Side-chain swaps in a nanobody against a bacterial SRPBCC family protein

A loop phenylalanine is the landmark of this site on the target, a bacterial SRPBCC family protein. Around it lie a proline-glycine-phenylalanine loop, a short stretch of strand and a helical leucine. The structures and binding effects described here are a model's computed estimates, and none has been measured.

Target: MATIQREFDVPAAADAVWAALRDFGAVQALAPGFVTGCSLEESGTVRVVSFFNGLQVRERLVTLDEAARRIVYTASGGRTTHHNASVVVLPLAADSCRFVWTTDFLPDALAPAMAQMMDLGAQAMRSALTPPPR

Starting nanobody: QVQLVETGGGSVQAGDSLTLSCAASERISRLYLIGWYRQVPGKEREPVAALLVGPDVTNYADSVEGRFTISRDNAKNTMYLRMSSLKPEDTAVYYCAALGRGRSGLPEWYWGQGTQVTVSS

Here is the predicted structure of the unmutated complex.
């Protein structure tokens, strides 16, 4: 059984980070370079996501909870036989928040590959979400 | 807008090495991703190598893993593809590519014009 979580703080308001995250089809702008392409299917409830390493997966929206600033999706077409991922944006202060990304998956042998991908994804997202210095 | 210019293509024998260069008109450190693609006539353009700018993590197509190396030189504003142990099936037009910030602020792909590599048996 495998769960991997990555979190980081963003010096931006929770609503600003949520606005970027809740736009399901805009994941390339959320994680530029790491994600190299994205197209929508099934009236926007599925995104086909391409990554820098040639991987392509279909990600289905499971939950979009505006009040909790929480999004949940599941991926297929990769190596997992079970996948569920969530992101929640937790306010810390008026101009800072915590981005928490959790992935539950099988088989648990994929944990090293999943960890590497989530590390790179988190790095790209943190960079893209951090406002430029004044 | 990013301009990319490849050099270094040519004809070589199987087993030889060749290094392609790609000069960028903007700082490579400001790009999201740099890479090399290739196209054989009548086939779709395929990825060869990619480098995620920042952590500089690389990825290679299975057919070139262990033989090709992508790198960059920020001072010269140039990316490279070092190709060793070349095979006739590596014959293609090679394109350098980058994902960078477009005029709208959104990510955009930029491509070079291509350089021919021909590998004779």
């Amino acid at each position: 059984m495998a769960t991997i979580q990555r979190e980081f703080d963003v010096p931006a308001a929770a609503d600003a980070v949520w606005a970027a995250l809740r736009d399901f089809g805009a994941v390339q702008a959320l994680a530029p370079g790491f994600v190299t392409g994205c197209s929508l299917e099934e009236s926007g409830t599925v995104r086909v996501v391409s990554f820098f390493n040639g991987l392509q997966v279909r990600e289905r929206l499971v939950t979009l909870d505006e009040a909790a600033r929480r999004i949940v999706y599941t991926a297929s077409g990769g190596r997992t036989t079970h996948h569920n991922a969530s992101v929640v944006v937790l306010p810390l202060a008026a101009d800072s928040c915590r981005f928490v990304w959790t992935t539950d998956f099988l088989p648990d042998a994929l944990a090293p590959a999943m960890a590497q991908m989530m590390d790179l994804g988190a790095q790209a997202m943190r960079s893209a979400l951090t406002p430029p210095p004044r | 807008q990013v301009q990319l210019v490849e050099t270094g293509g040519g004809s070589v024998q199987a087993g030889d090495s060749l290094t392609l260069s790609c000069a960028a008109s903007e700082r490579i450190s400001r790009l999201y991703l740099i890479g090399w693609y290739r196209q054989v006539p009548g086939k779709e353009r395929e990825p060869v190598a990619a480098l995620l700018v920042g952590p500089d993590v690389t990825n290679y197509a299975d057919s070139v893993e262990g033989r090709f190396t992508i790198s960059r030189d920020n001072a010269k504003n140039t990316m490279y593809l070092r190709m060793s142990s070349l095979k006739p099936e590596d014959t293609a037009v090679y394109y350098c590519a980058a994902l960078g910030r477009g005029r709208s602020g959104l990510p955009e792909w930029y491509w070079g014009q291509g350089t021919q590599v021909t590998v004779s048996s």

Numbering is sequential along each chain and follows no antibody scheme. Every swap is made in the binder, on the best design so far, called the incumbent.

After Tyr32Lys, the binder is predicted to hold the target far more loosely than the starting design does. Tyr32, in CDR1, rests against target Pro32, whereas the lysine variant has no reliable placement. An aromatic face suits a proline ring, and a flexible, charged chain is probably a poor substitute.

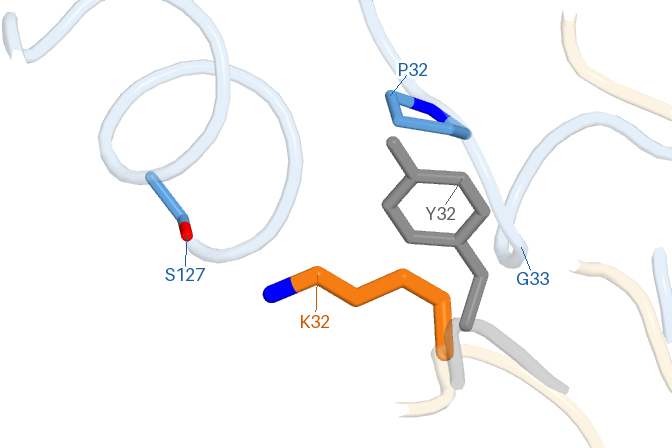
Tyr32Lys laid onto the earlier pose, with the old side chain gray, the new one orange, and target Pro32, Gly33 and Ser127 blue. Each close-up shows one of several predicted models, with close polar atoms joined by dashes; the text counts only contacts that most of the models share.

According to the prediction, the Pro55Ile variant binds far worse than the incumbent. Pro55 in CDR2 lies against target Leu120, and with isoleucine the binding mode becomes uncertain. Both residues are nonpolar, so proline's compact shape or its restraint of the loop may be what counts.

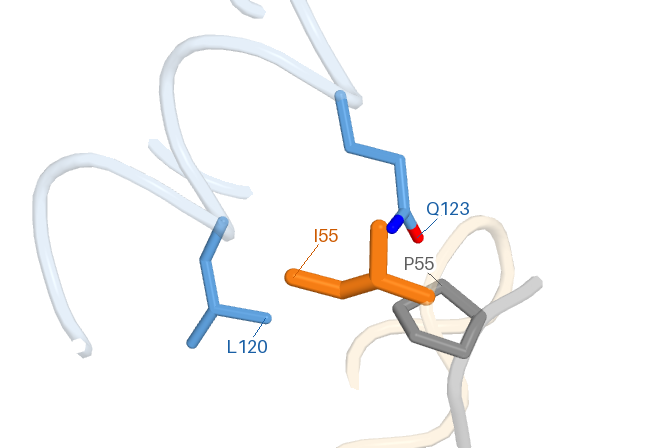
Pro55Ile overlaid on the earlier pose beside target Leu120 and Gln123.

When Asp56Gly + Glu108Tyr is introduced, predicted binding improves, and this design becomes the incumbent. Neither position, in CDR2 and CDR3 respectively, touches the target consistently before or after, so contacts do not explain the gain. Removing negative charge or altering loop flexibility could contribute, but neither swap can be credited alone.

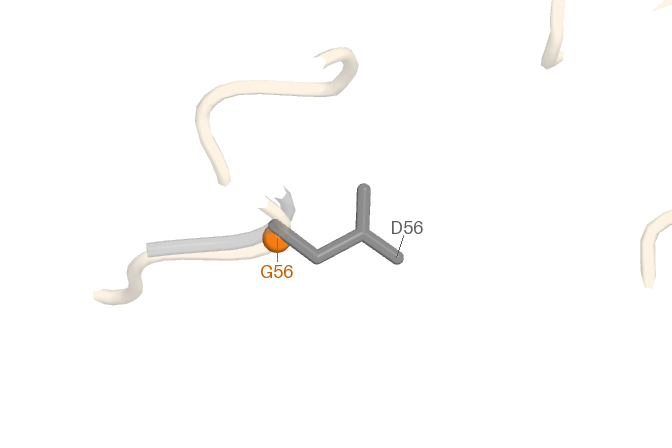
Asp56Gly, with no target residue near enough to be drawn.

Consider Tyr32Asn + Leu52Phe. The pair greatly hurts modelled binding. In the incumbent, Tyr32 meets target Pro32, and Leu52 of CDR2 nestles among target Gly33, Phe34, Phe52 and Leu120. The variant cannot be placed with confidence, which could reflect the lost ring at position 32, crowding at position 52, or both.

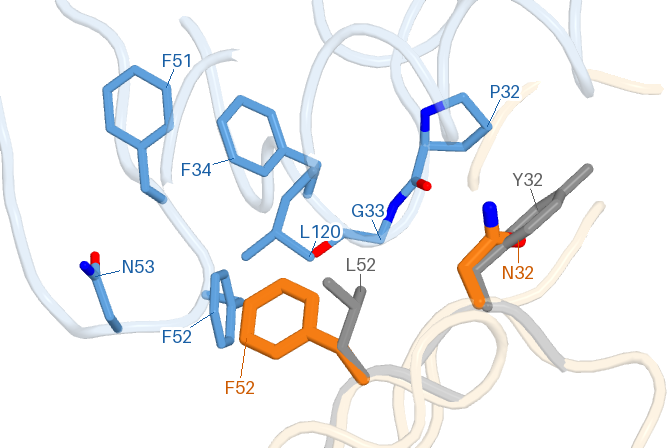
Tyr32Asn + Leu52Phe on the earlier pose, near target Pro32, Gly33, Phe34, Phe52 and Leu120.

After Tyr32Phe + Trp109Glu, the binder is expected to hold on more loosely than the incumbent. Phe32 still meets target Pro32. In CDR3, however, Trp109 lies against target Thr36 and hydrogen-bonds to its backbone, and glutamate does neither. The incumbent's contact between binder Pro55 and target Gln123 also disappears. The missing tryptophan is a plausible cause, though this design does not separate the swaps.

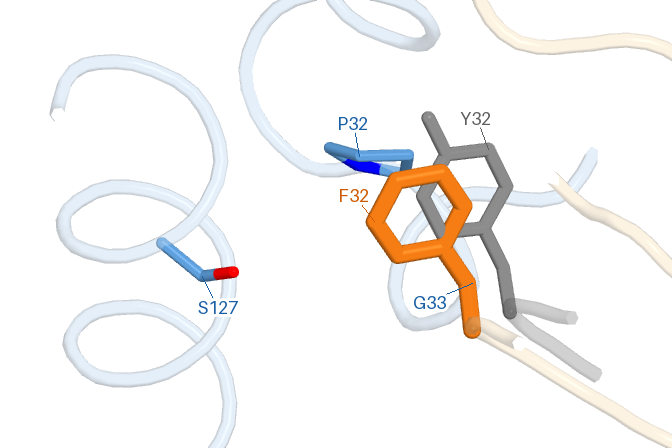
Tyr32Phe beside target Pro32, Gly33 and Ser127.

The prediction has the Pro107Ser variant binding worse than the incumbent. Pro107 in CDR3 sits against the target's helical Gln28 and Ala29, and serine trades that packing for a hydrogen bond to Gln28. The bond apparently does not repay the loss of the ring's surface or rigidity.

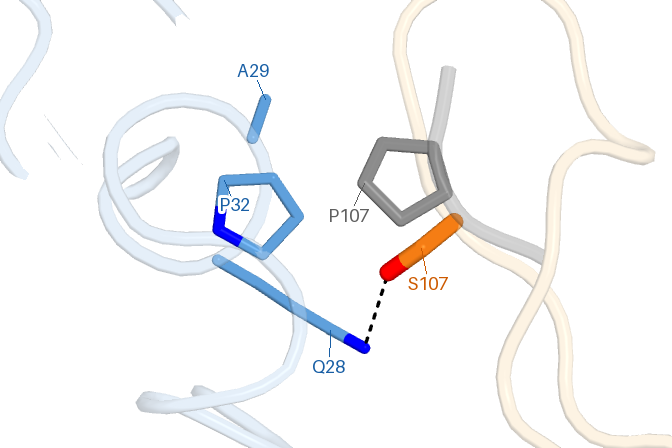
Pro107Ser beside target Gln28, Ala29 and Pro32.

When Leu99Arg is introduced into CDR3, computed binding declines sharply. Leucine only grazes target Gln28, Gly33 and Val35, yet arginine leaves the complex without a dependable arrangement. A long, charged side chain is probably hard to accommodate against this largely nonpolar stretch.

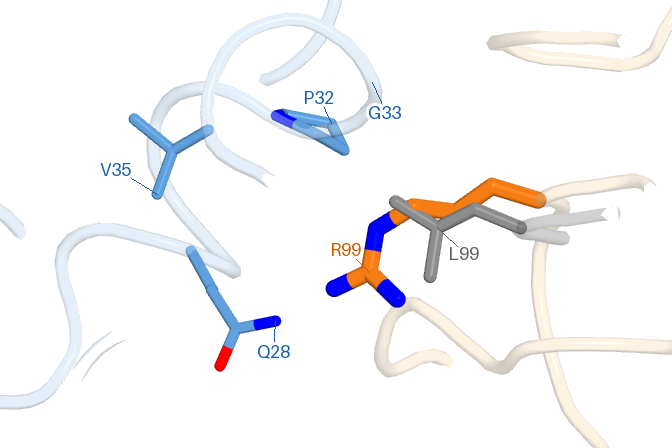
Leu99Arg near target Gln28, Pro32, Gly33 and Val35.

The next swap is Leu33Trp, in CDR1. It severely weakens predicted binding. Leu33 leans on target Phe52, and with tryptophan no convincing complex emerges. Although an indole could in principle stack on phenylalanine, it may simply be too large here.

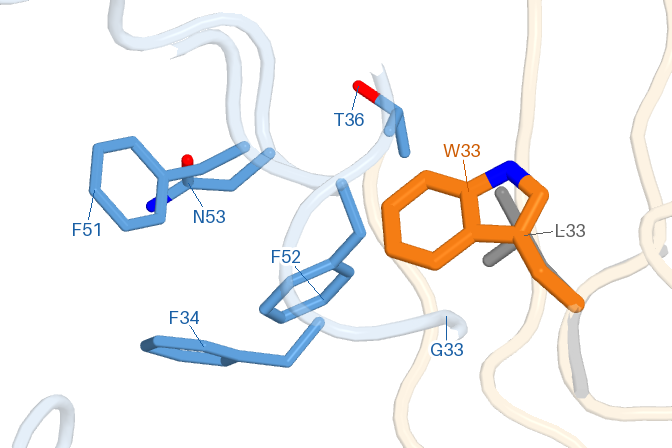
Leu33Trp on the earlier pose, near target Gly33, Phe34, Thr36 and Phe52.

After Trp109Met, the modelled hold on the target is looser than the incumbent's. Both the packing against target Thr36 and the hydrogen bond to its backbone vanish. Methionine is hydrophobic but has neither a flat ring nor a side-chain donor, which suggests that hydrophobicity alone is insufficient.

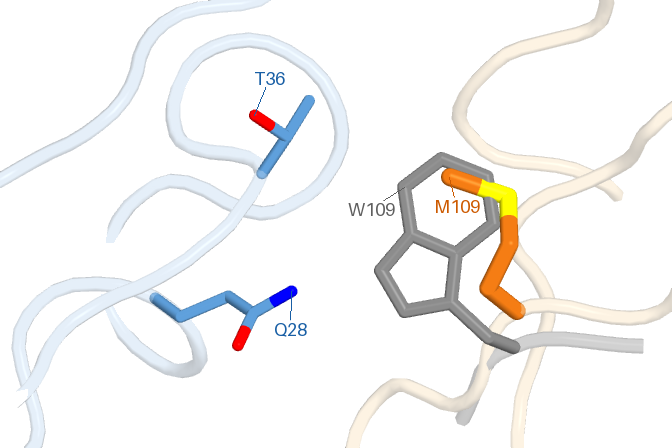
Trp109Met beside target Gln28 and Thr36.

According to the prediction, the Leu106Val variant binds far worse than the incumbent. Leu106 in CDR3 just brushes target Ala29, and the shorter valine makes no lasting contact. So small a loss hardly explains the size of the effect, and branching next to the backbone may also disturb the loop.

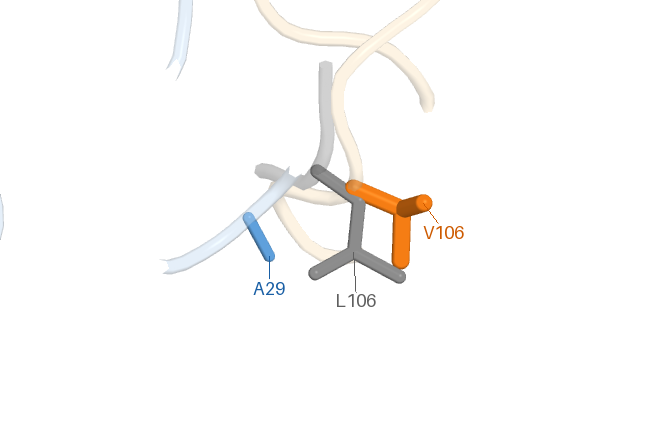
Leu106Val beside target Ala29.

When Leu52Ile is introduced, predicted binding falls steeply. Leucine's fit among target Gly33, Phe34, Phe52 and Leu120 gives way to an uncertain placement of the binder. Because these side chains are isomers, the hydrophobic patch appears to select for shape.

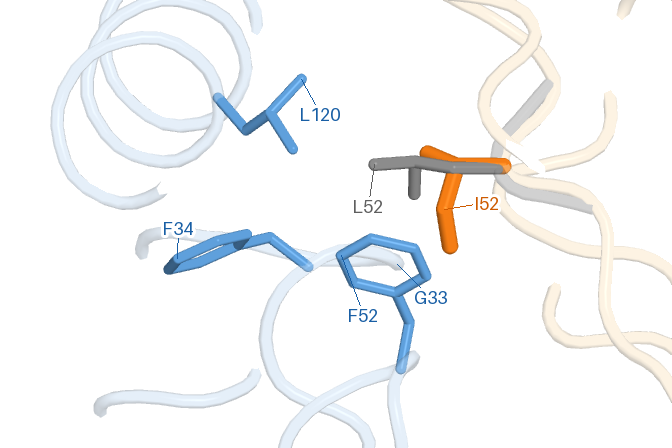
Leu52Ile on the earlier pose, among target Gly33, Phe34, Phe52 and Leu120.

Consider Asn59Gln, in CDR2. It does great harm to computed binding. Asn59 fits against target Phe52 and Asn53, while the glutamine variant settles into no clear binding mode. The extra methylene presumably pushes the amide beyond the position that suits this target loop.

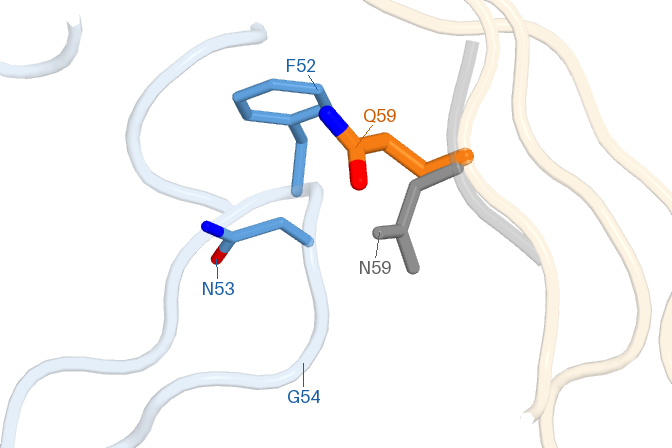
Asn59Gln on the earlier pose, beside target Phe52, Asn53 and Gly54.

After Trp109His, the binder is predicted to hold on far more loosely than the incumbent. Tryptophan's packing and backbone hydrogen bond at target Thr36 give way to a poorly defined complex. Histidine is aromatic and can donate a hydrogen bond, so the indole's size and geometry seem to matter as well.

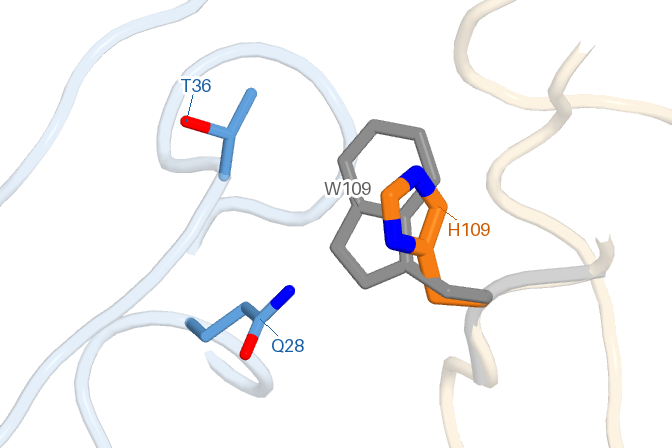
Trp109His on the earlier pose, beside target Gln28 and Thr36.

In the prediction, the Leu99Ile variant binds far better than the incumbent and takes its place. Where leucine skims target Gln28, Gly33 and Val35, isoleucine sits against Thr36, although binder Leu33 loses its contact with target Phe52. Unlike arginine, isoleucine keeps the position nonpolar, and its branching probably fits the target strand better than leucine's.

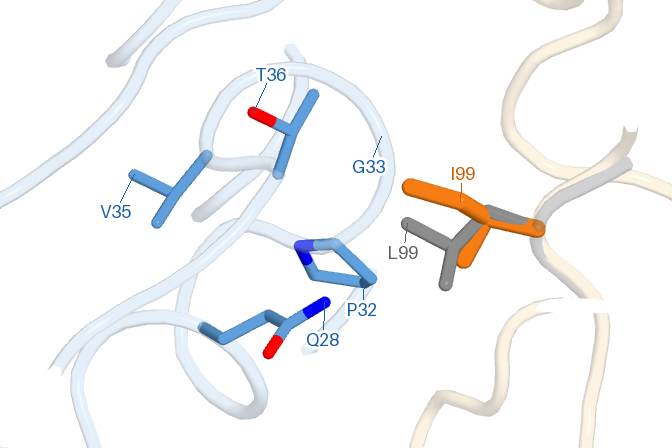
Leu99Ile among target Gln28, Pro32, Gly33, Val35 and Thr36.

When Tyr32Ile is introduced into this new incumbent, modelled binding declines greatly. Isoleucine still touches target Pro32, as tyrosine does, but the binder sits differently on the target. The flat ring may help set its orientation in a way that an aliphatic chain cannot.

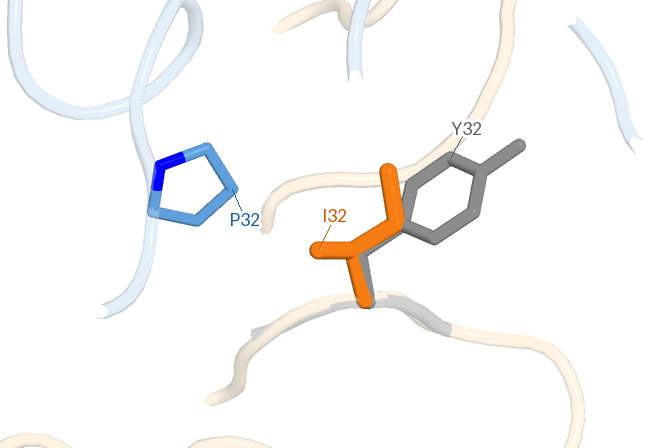
Tyr32Ile beside target Pro32, with the old binder laid onto the new pose.

Now consider Tyr32Phe + Leu52Phe. The pair strongly reduces predicted binding. Binder Phe32 retains target Pro32, and binder Phe52 retains target Gly33, Phe34, Phe52 and Leu120, so the contacts do not explain the decline. A strained fit at position 52 or the missing hydroxyl at position 32 could contribute, but neither swap is tested alone.

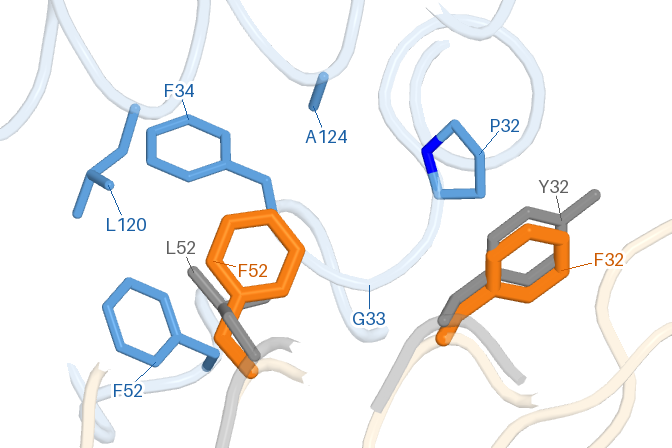
Tyr32Phe + Leu52Phe near target Pro32, Gly33, Phe34, Phe52 and Leu120.

The best design overall carries Asp56Gly + Leu99Ile + Glu108Tyr. It is predicted to bind far better than the starting nanobody, and its interface is modelled with confidence.

Final nanobody: QVQLVETGGGSVQAGDSLTLSCAASERISRLYLIGWYRQVPGKEREPVAALLVGPGVTNYADSVEGRFTISRDNAKNTMYLRMSSLKPEDTAVYYCAAIGRGRSGLPYWYWGQGTQVTVSS

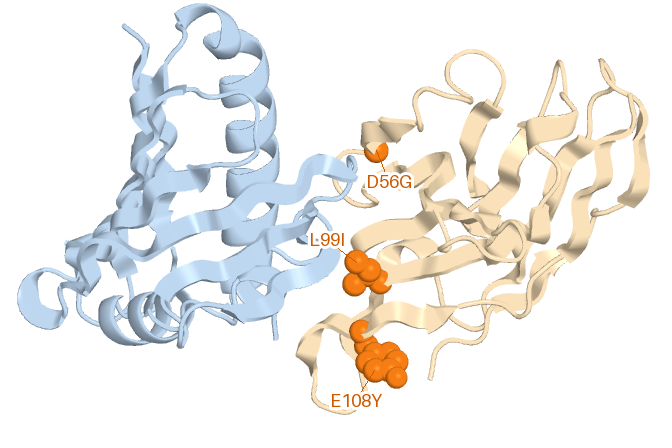
The final complex, with the target pale blue, the binder pale orange and the side chains changed from the start as orange spheres.

The predictions favor a closely fitted, mostly nonpolar interface. In CDR2, binder Leu52 and Val57 cover target Phe52 and Leu120, with leucine preferred at position 52, while binder Pro55 meets target Leu120 and Gln123. The short amide of binder Asn59 suits target Phe52 and Asn53, and in the final design it hydrogen-bonds to the latter's backbone. In CDR1, tyrosine at position 32 is the favored partner for target Pro32. In CDR3, Ile99 and Trp109 meet target Thr36, the tryptophan also bonding to its backbone, and Pro107 covers target Gln28, Ala29 and Pro32. Binder Leu106 is worth keeping despite its light contact, and Gly56 and Tyr108 are supported only as a pair.

On the binder, the predictions disfavor positive charge at position 32 or 99, a bulky ring at 33, loss of either contacting proline, and smaller replacements for Trp109. Even conservative swaps need to be judged by position, since changing leucine to isoleucine is strongly favored at 99 and strongly disfavored at 52.